# Fitting a nanobody to a helix and strand of a GIY-YIG protein

The surface this nanobody covered was made of a helix and the exposed edge of a neighbouring strand, with acidic and hydrophobic side chains close together. It belonged to a GIY-YIG domain-containing protein from Actinomycetes. All the structures and binding outcomes here came from computation, and none was measured.

Target sequence: MTAPAGTVGTVYLIHFDRPYRHAAHYTGWTVDLDTRLAEHAAGRGARLLAVVQAAGIGWRLARTWPGTRSRERQIKKQGGASRFCPLCGVRPHAT

Starting nanobody: QVQLVESGGGLVQPGRSLRLSCAASGYTYGLGKMAWYRQAPGKQRELVASISYLGRADYADSVKGRFTISRDNGKNTVYLQMNSLKPEDTAVYYCNVRYTDYWGQGTQVTVSS

Predicted complex (target, then binder):
């Protein structure tokens, strides 16, 4: 389902517990964050997260912003997601 | 190996309070909407309360004004404060990550005069 242009949803940043190849983050946009997180946990909806999970790499939702798809695109274009990630440099606790 | 572990159940008299906790352990992924369900003997499991990742709570009509759901995303923990308990609240209470098959083992709440 494609939301109308200008719809305010949630831009979100996922931090990988360790990098997969050269990727350490995933940025997405959704009108329903809770459903989207469930899709990601099940290995659906984003190919990068599916391969990350298949490699045994955990991930955390690191940050959210209110915004449109345009804001998500701006964040993706900037690169250097670690500058916006509060989890970079923090050792994860997985038990 | 995601595990949801409920705690805080027990036997209490009507009118008293209990606070349930549900902690995720072994979980390596962010949690979305979380919910408490309950199941009384011989009945279907019913939704009691849910809370979105951002903190929006919804309640079943039978518990509005008496129960409060909250969460701590840093601990992957959700809570259910149950006030003014009634015998009708007697059930096994289960924690769930909504839209998934992730369920806790349940904690018994018994309200008996």
């Amino acid at each position: 389902m494609t939301a109308p242009a200008g719809t305010v949803g949630t831009v979100y940043l996922i931090h990988f517990d360790r990098p997969y190849r050269h990727a350490a983050h995933y940025t997405g946009w959704t009108v329903d964050l809770d459903t989207r997180l469930a899709e990601h946990a099940a290995g659906r909806g984003a190919r990068l997260l599916a391969v990350v999970q298949a490699a045994g790499i955990g991930w955390r939702l690191a940050r959210t912003w209110p915004g449109t798809r345009s804001r998500e695109r701006q964040i993706k274009k900037q690169g250097g997601a670690s500058r916006f990630c509060p989890l970079c440099g923090v050792r994860p606790h997985a038990t | 190996q995601v595990q949801l572990v409920e705690s805080g159940g027990g036997l209490v008299q009507p009118g008293r309070s209990l606070r349930l906790s549900c902690a995720a352990s072994g979980y390596t992924y962010g949690l979305g909407k979380m919910a408490w369900y309950r199941q009384a003997p011989g009945k279907q499991r019913e939704l009691v309360a849910s809370i979105s990742y951002l903190g929006r709570a919804d309640y079943a009509d039978s518990v509005k004004g008496r129960f409060t759901i909250s969460r701590d995303n840093g601990k992957n923990t959700v809570y259910l404060q149950m006030n003014s308990l009634k015998p009708e609240d007697t059930a096994v209470y289960y924690c769930n990550v909504r839209y998934t098959d992730y369920w806790g083992q349940g904690t018994q709440v018994t309200v008996s005069s």

Residues are numbered sequentially along each chain, without an antibody numbering scheme. Each variant was built on the best design so far, called the reference, and compared with it.

## CDR1 and the strand edge

At the start, the binder's Thr28 and Gly30 in CDR1 formed backbone-to-backbone hydrogen bonds with target Trp59, while Tyr29 lay against the target's Gln53, Gly58 and Trp59. Binder residues Lys33 in CDR1, Tyr53 in CDR2 and Tyr99 in CDR3 met the helix.

The first variant changed threonine 28 to valine and glycine 32 to isoleucine, and was predicted to bind worse. Thr28 had held the target strand, and Gly32 had just grazed target Asp34 and Leu37. The variant could not be placed reliably on the target, so neither the lost hydroxyl nor the added bulk could be singled out.

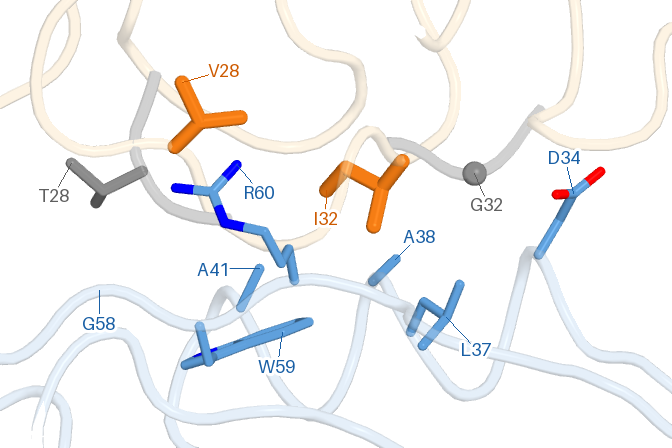
Threonine 28 to valine and glycine 32 to isoleucine near target Asp34, Leu37 and Trp59, with old side chains gray, new ones orange and target residues blue. In every panel, a dashed line is a polar contact in that particular model; the text follows the consensus of the predictions, so the two can differ.

Mutating glycine 30 to arginine along with tyrosine 99 to methionine gave a predicted loss. The pair put a long, charged side chain at the strand contact and removed the ring that had rested on target Thr35. No dependable binding mode emerged to show which mattered more.

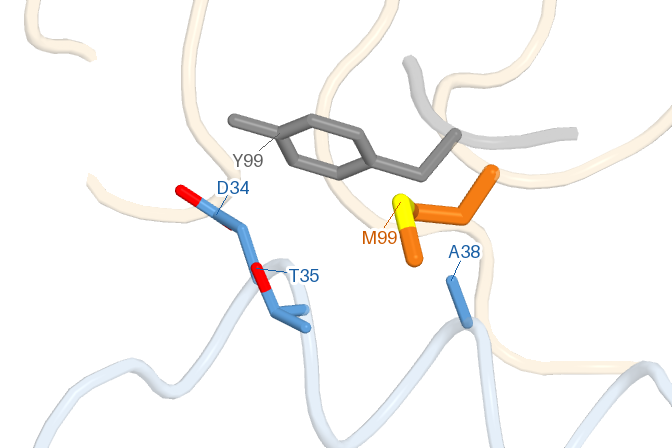
Tyrosine 99 to methionine beside target Asp34, Thr35 and Ala38.

Glycine 30 to arginine, now paired with serine 52 to valine, also underperformed in silico. The binder's Ser52 had only brushed target Asp34, and the new complex was too uncertain to read. The shared arginine was a possible cause, though it was never tested alone.

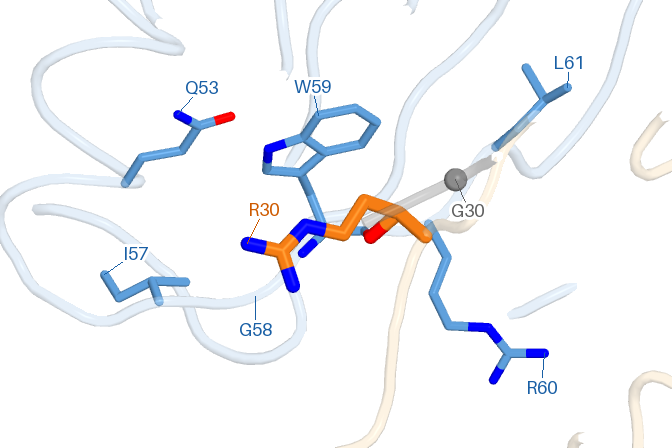
Glycine 30 to arginine by the target stretch from Ile57 to Leu61.

A variant with glycine 30 to serine and glycine 32 to asparagine was a poorer predicted binder, with no trustworthy placement. Glycine fits tight spaces and allows backbone angles that other residues resist, so replacing either one could have disturbed how CDR1 met the target.

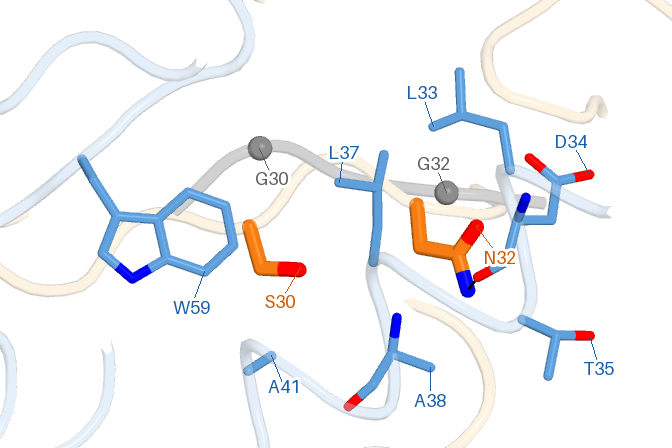
Glycine 30 to serine and glycine 32 to asparagine near target Asp34, Leu37 and Trp59.

On its own, threonine 28 to aspartate was expected to reduce affinity. The hydrogen bond to target Trp59 had used only the backbone, yet the model no longer settled on a complex. One possible reason was that threonine suits an extended, strand-like backbone better than aspartate does.

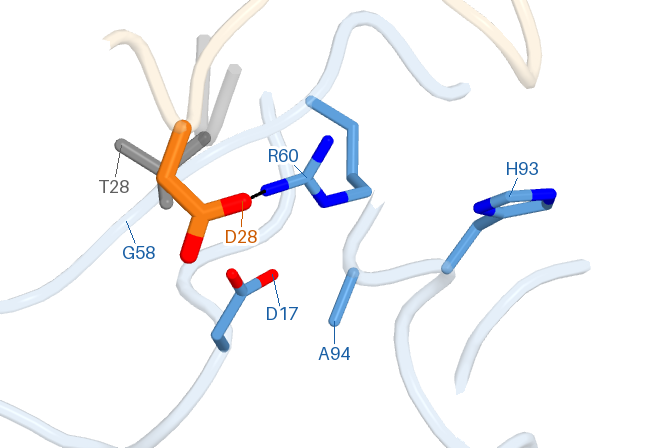
Threonine 28 to aspartate with target Asp17, Gly58 and Arg60.

## The helix around target Asp34

Serine 52 to aspartate combined with tyrosine 99 to glutamate was predicted to bind worse. The old residues had sat by target Asp34 and Thr35, respectively, and the new ones had no reliable position. Bringing negative charges toward an already acidic helix may have caused repulsion.

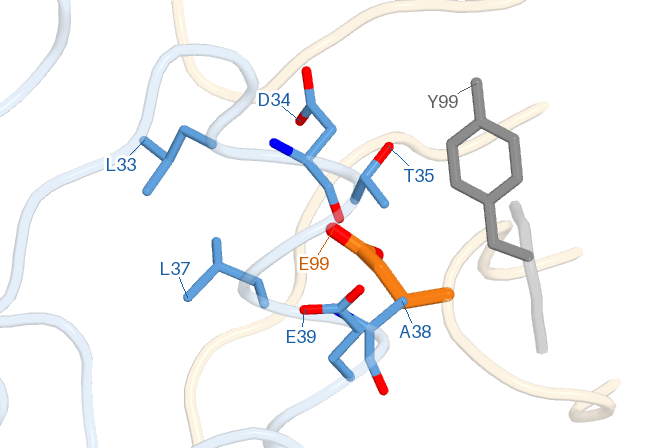
Tyrosine 99 to glutamate, laid onto the earlier design's pose, near target Asp34, Thr35 and Glu39.

Changing glycine 32 to lysine brought a predicted loss and left the binding mode unresolved. A positive charge might have complemented target Asp34, but the glycine's light contact with that residue and Leu37 did not guarantee room for a side chain. Crowding or loop strain were plausible explanations.

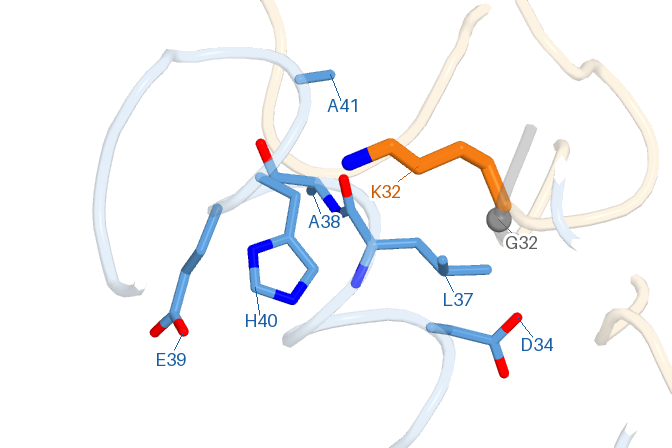
Glycine 32 to lysine, laid onto the earlier design's pose, against target Asp34, Leu37 and Ala38.

Glycine 32 to tyrosine with tyrosine 53 to isoleucine underperformed in silico, again without a credible complex. The binder's Tyr53 had covered target Leu37 and Leu61 and made a backbone hydrogen bond to Asp34. Given the lysine result, the ring at position 32 was a suspect, but the two effects could not be separated.

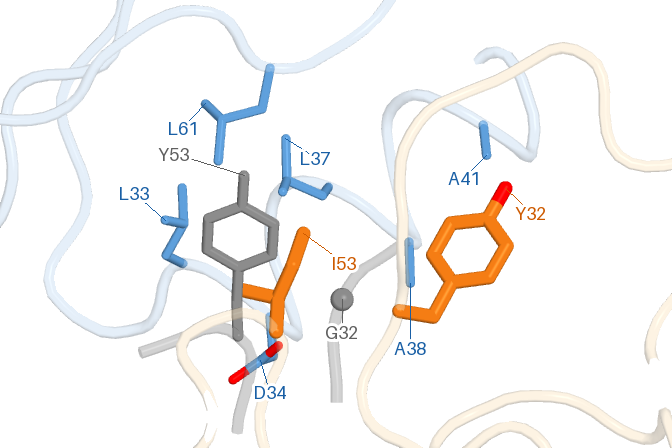
Glycine 32 to tyrosine and tyrosine 53 to isoleucine near target Asp34, Leu37 and Leu61.

## Target Leu61 and Ala41

Glycine 30 to serine, made alone, produced a large predicted gain and became the reference. The binder's Ser30 kept the backbone pairing with target Trp59, added a hydrogen bond to the backbone of Leu61 and nestled against that residue. Its small hydroxyl side chain apparently extended the hold along the strand. The result also implicated Asn32 in the loss seen when serine and asparagine came together.

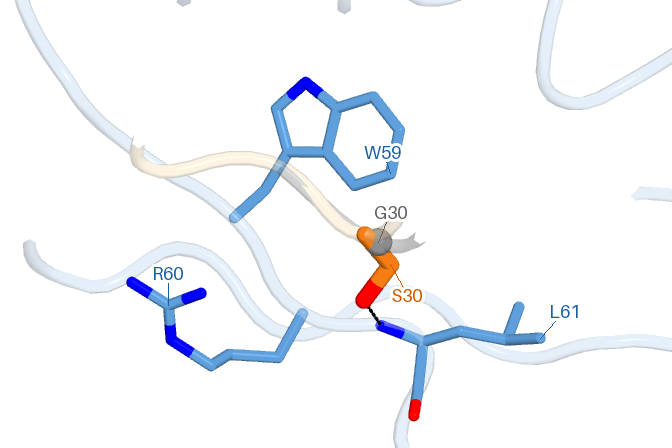
Glycine 30 to serine alongside target Trp59, Arg60 and Leu61.

Tyrosine 102 to phenylalanine in CDR3 left predicted binding about the same and was not kept. The ring went from skimming target Ala41 to resting on it, while binder Leu54 lost contact with target Leu33. The tyrosine hydroxyl seemed to contribute little.

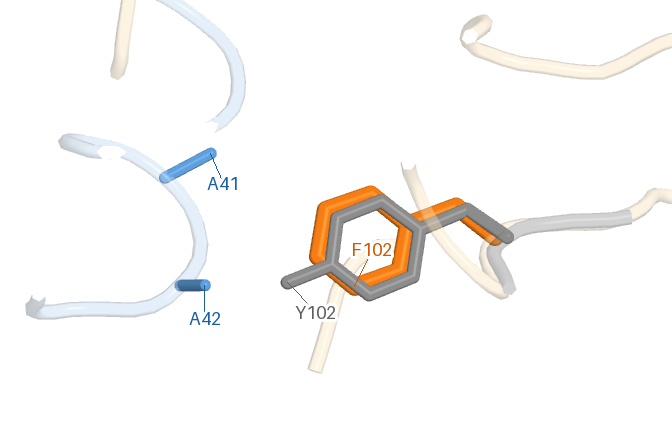
Tyrosine 102 to phenylalanine next to target Ala41 and Ala42.

Serine 30 to phenylalanine together with threonine 100 to asparagine was predicted to bind far worse, and no convincing complex formed. Phenylalanine could not supply the serine's side-chain hydrogen bond, and asparagine replaced a residue that had leaned on target Ala38. Either could have contributed.

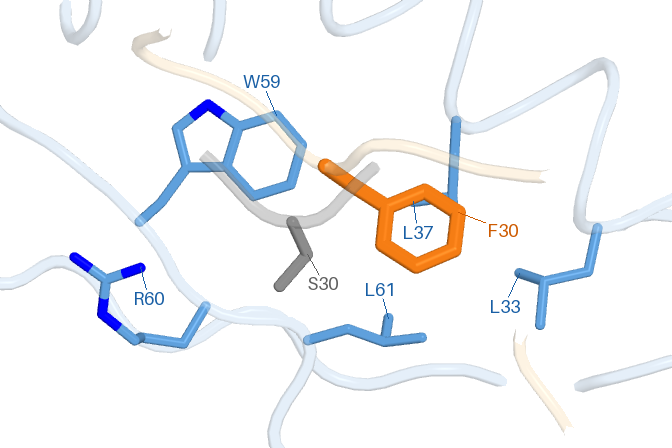
Serine 30 to phenylalanine, laid onto the earlier design's pose, near target Leu37, Trp59 and Leu61.

The single mutation of serine 30 to isoleucine caused a large predicted loss, with the nanobody's placement uncertain. Hydrophobic neighbours such as target Trp59 and Leu61 were evidently not enough to make isoleucine fit. Together with the arginine and phenylalanine variants, this suggested a cramped site where a small hydrogen-bond donor served best.

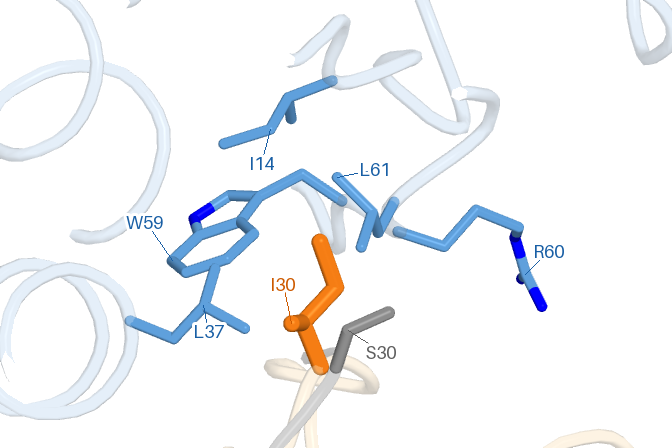
Serine 30 to isoleucine among target Leu37, Trp59 and Leu61.

## Side chains over Asp34, Trp59 and the leucine patch

Lysine 33 to arginine made a poorer predicted binder. Like the lysine, the binder's Arg33 lay against target Asp34 and hydrogen-bonded to it through the backbone. Binder Tyr99 lost its contact with that aspartate, but the contacts gave no firm explanation for the decline.

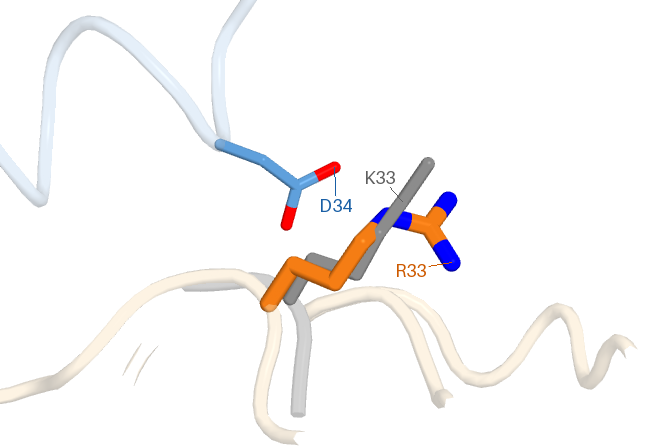
Lysine 33 to arginine at target Asp34.

With tyrosine 29 to phenylalanine, predicted affinity was essentially unchanged, and the reference stayed. The ring still covered target Gln53 and Trp59 and now reached Ala41. Elsewhere, binder Tyr27 met target Gly56, Thr28 hydrogen-bonded to target Arg60, and Tyr102 bonded to the backbone of target Ala41, while Tyr99 left Asp34. These added contacts brought no net benefit, and the hydroxyl at position 29 appeared dispensable.

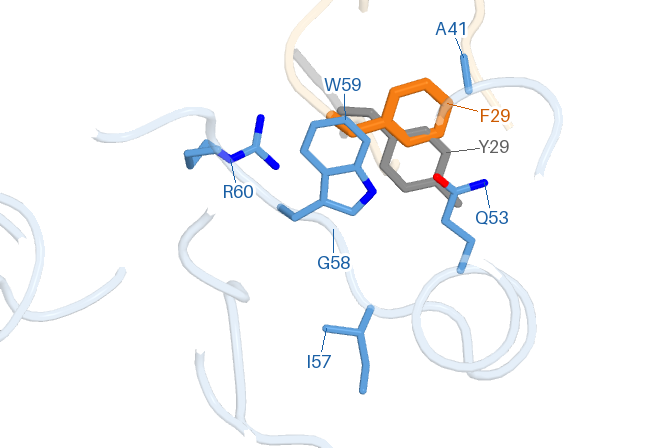
Tyrosine 29 to phenylalanine with target Ala41, Gln53 and Trp59.

Serine 52 to arginine plus tyrosine 53 to serine was expected to reduce affinity. The binder's Arg52 pressed against target Asp34, and Ser53 added a hydrogen bond to it while keeping the backbone one. However, the tyrosine's cover over target Leu33, Leu37 and Leu61 was gone. The new polar contacts probably did not make up for exposing that hydrophobic patch.

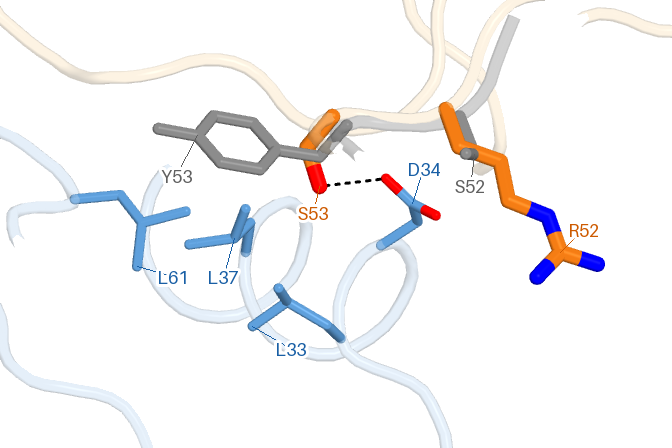
Serine 52 to arginine and tyrosine 53 to serine near target Leu33, Asp34, Leu37 and Leu61.

Pairing tyrosine 29 to phenylalanine with tyrosine 53 to leucine gave a far poorer predicted binder. Phe29 made the same contacts as when it was neutral alone, which pointed to the leucine. The binder's Leu53 kept the backbone bond to target Asp34 but touched only Leu61 of the patch, and binder Leu54 also lost target Leu33. Hydrophobicity seemed insufficient without the shape to span the patch.

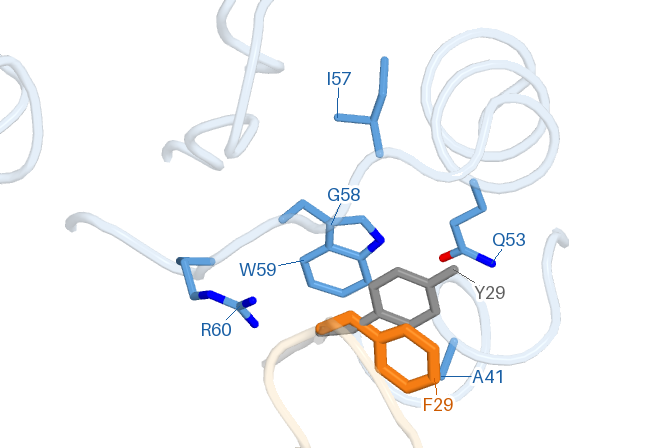
Tyrosine 29 to phenylalanine near target Ala41, Gly58 and Trp59.

The variant carrying tyrosine 27 to valine and tyrosine 53 to valine outperformed the reference in silico and replaced it. The binder's Val53 retained the tyrosine's contacts with target Leu33, Leu37 and Leu61, and the backbone bond to Asp34. Position 27 had no stable target contact before or after, and binder Thr28 lost a backbone hydrogen bond to target Arg60. Compact valine may have fitted the patch more neatly, but the contacts did not explain the gain or assign it to either mutation.

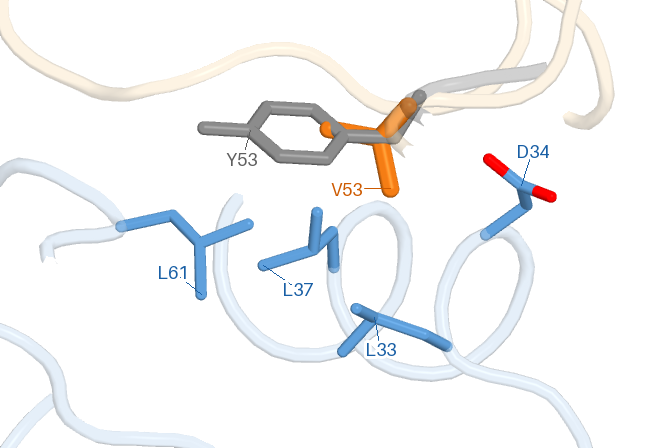
Tyrosine 53 to valine against target Leu33, Asp34, Leu37 and Leu61.

Tyrosine 29 to tryptophan with leucine 31 to isoleucine was expected to enhance affinity, and both were kept. The binder's Trp29 lay on target Ala41 and Trp59, as the tyrosine had in this reference, while Ile31 gave up the leucine's faint contact with target Leu37. Binder Thr28 regained its bond to target Arg60, and Ser30 now also rested on Trp59. The pair may have seated CDR1 more snugly along the strand, though neither mutation was tested alone.

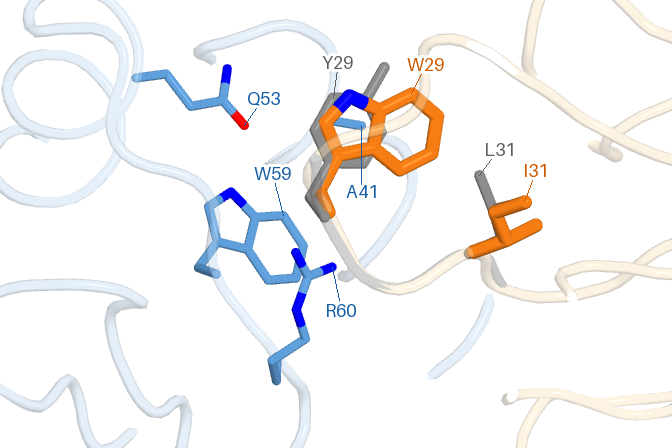
Tyrosine 29 to tryptophan and leucine 31 to isoleucine near target Ala41, Trp59 and Arg60.

## The whole interface

That last variant was the best design overall. It carried Val27, Trp29, Ser30, Ile31 and Val53, had a confidently modelled interface, and was predicted to bind far better than the starting nanobody.

Final nanobody: QVQLVESGGGLVQPGRSLRLSCAASGVTWSIGKMAWYRQAPGKQRELVASISVLGRADYADSVKGRFTISRDNGKNTVYLQMNSLKPEDTAVYYCNVRYTDYWGQGTQVTVSS

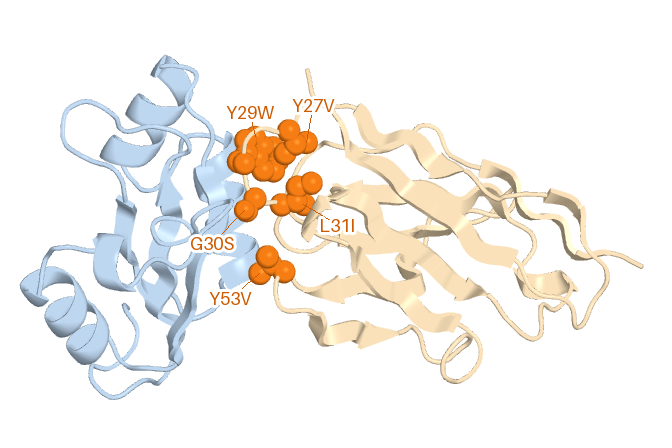
The final complex, with the target pale blue, the binder pale orange and the side chains that differ from the start as orange spheres.

Along the target strand, the predictions favored backbone pairing with Trp59 through threonine at binder position 28 and serine at 30. That serine, which also bonded to the backbone of target Leu61, was the clearest single improvement. Position 29 accepted each aromatic ring tried over target Trp59, with tryptophan in the best design.

On the helix, they favored a hydrophobic residue at binder position 53 that reached target Leu33 and Leu37 as well as the strand's Leu61, as valine and tyrosine did. Binder Leu54 added cover on Leu33, Lys33 held target Asp34, and Tyr99 lay over Asp34 and Thr35.

The predictions argued against bulk at binder position 30, replacing Gly32, aspartate at 28, arginine at 33 and, less certainly, added acidic residues facing the helix. They also favored keeping the leucine patch covered over gaining extra polar contacts with target Asp34.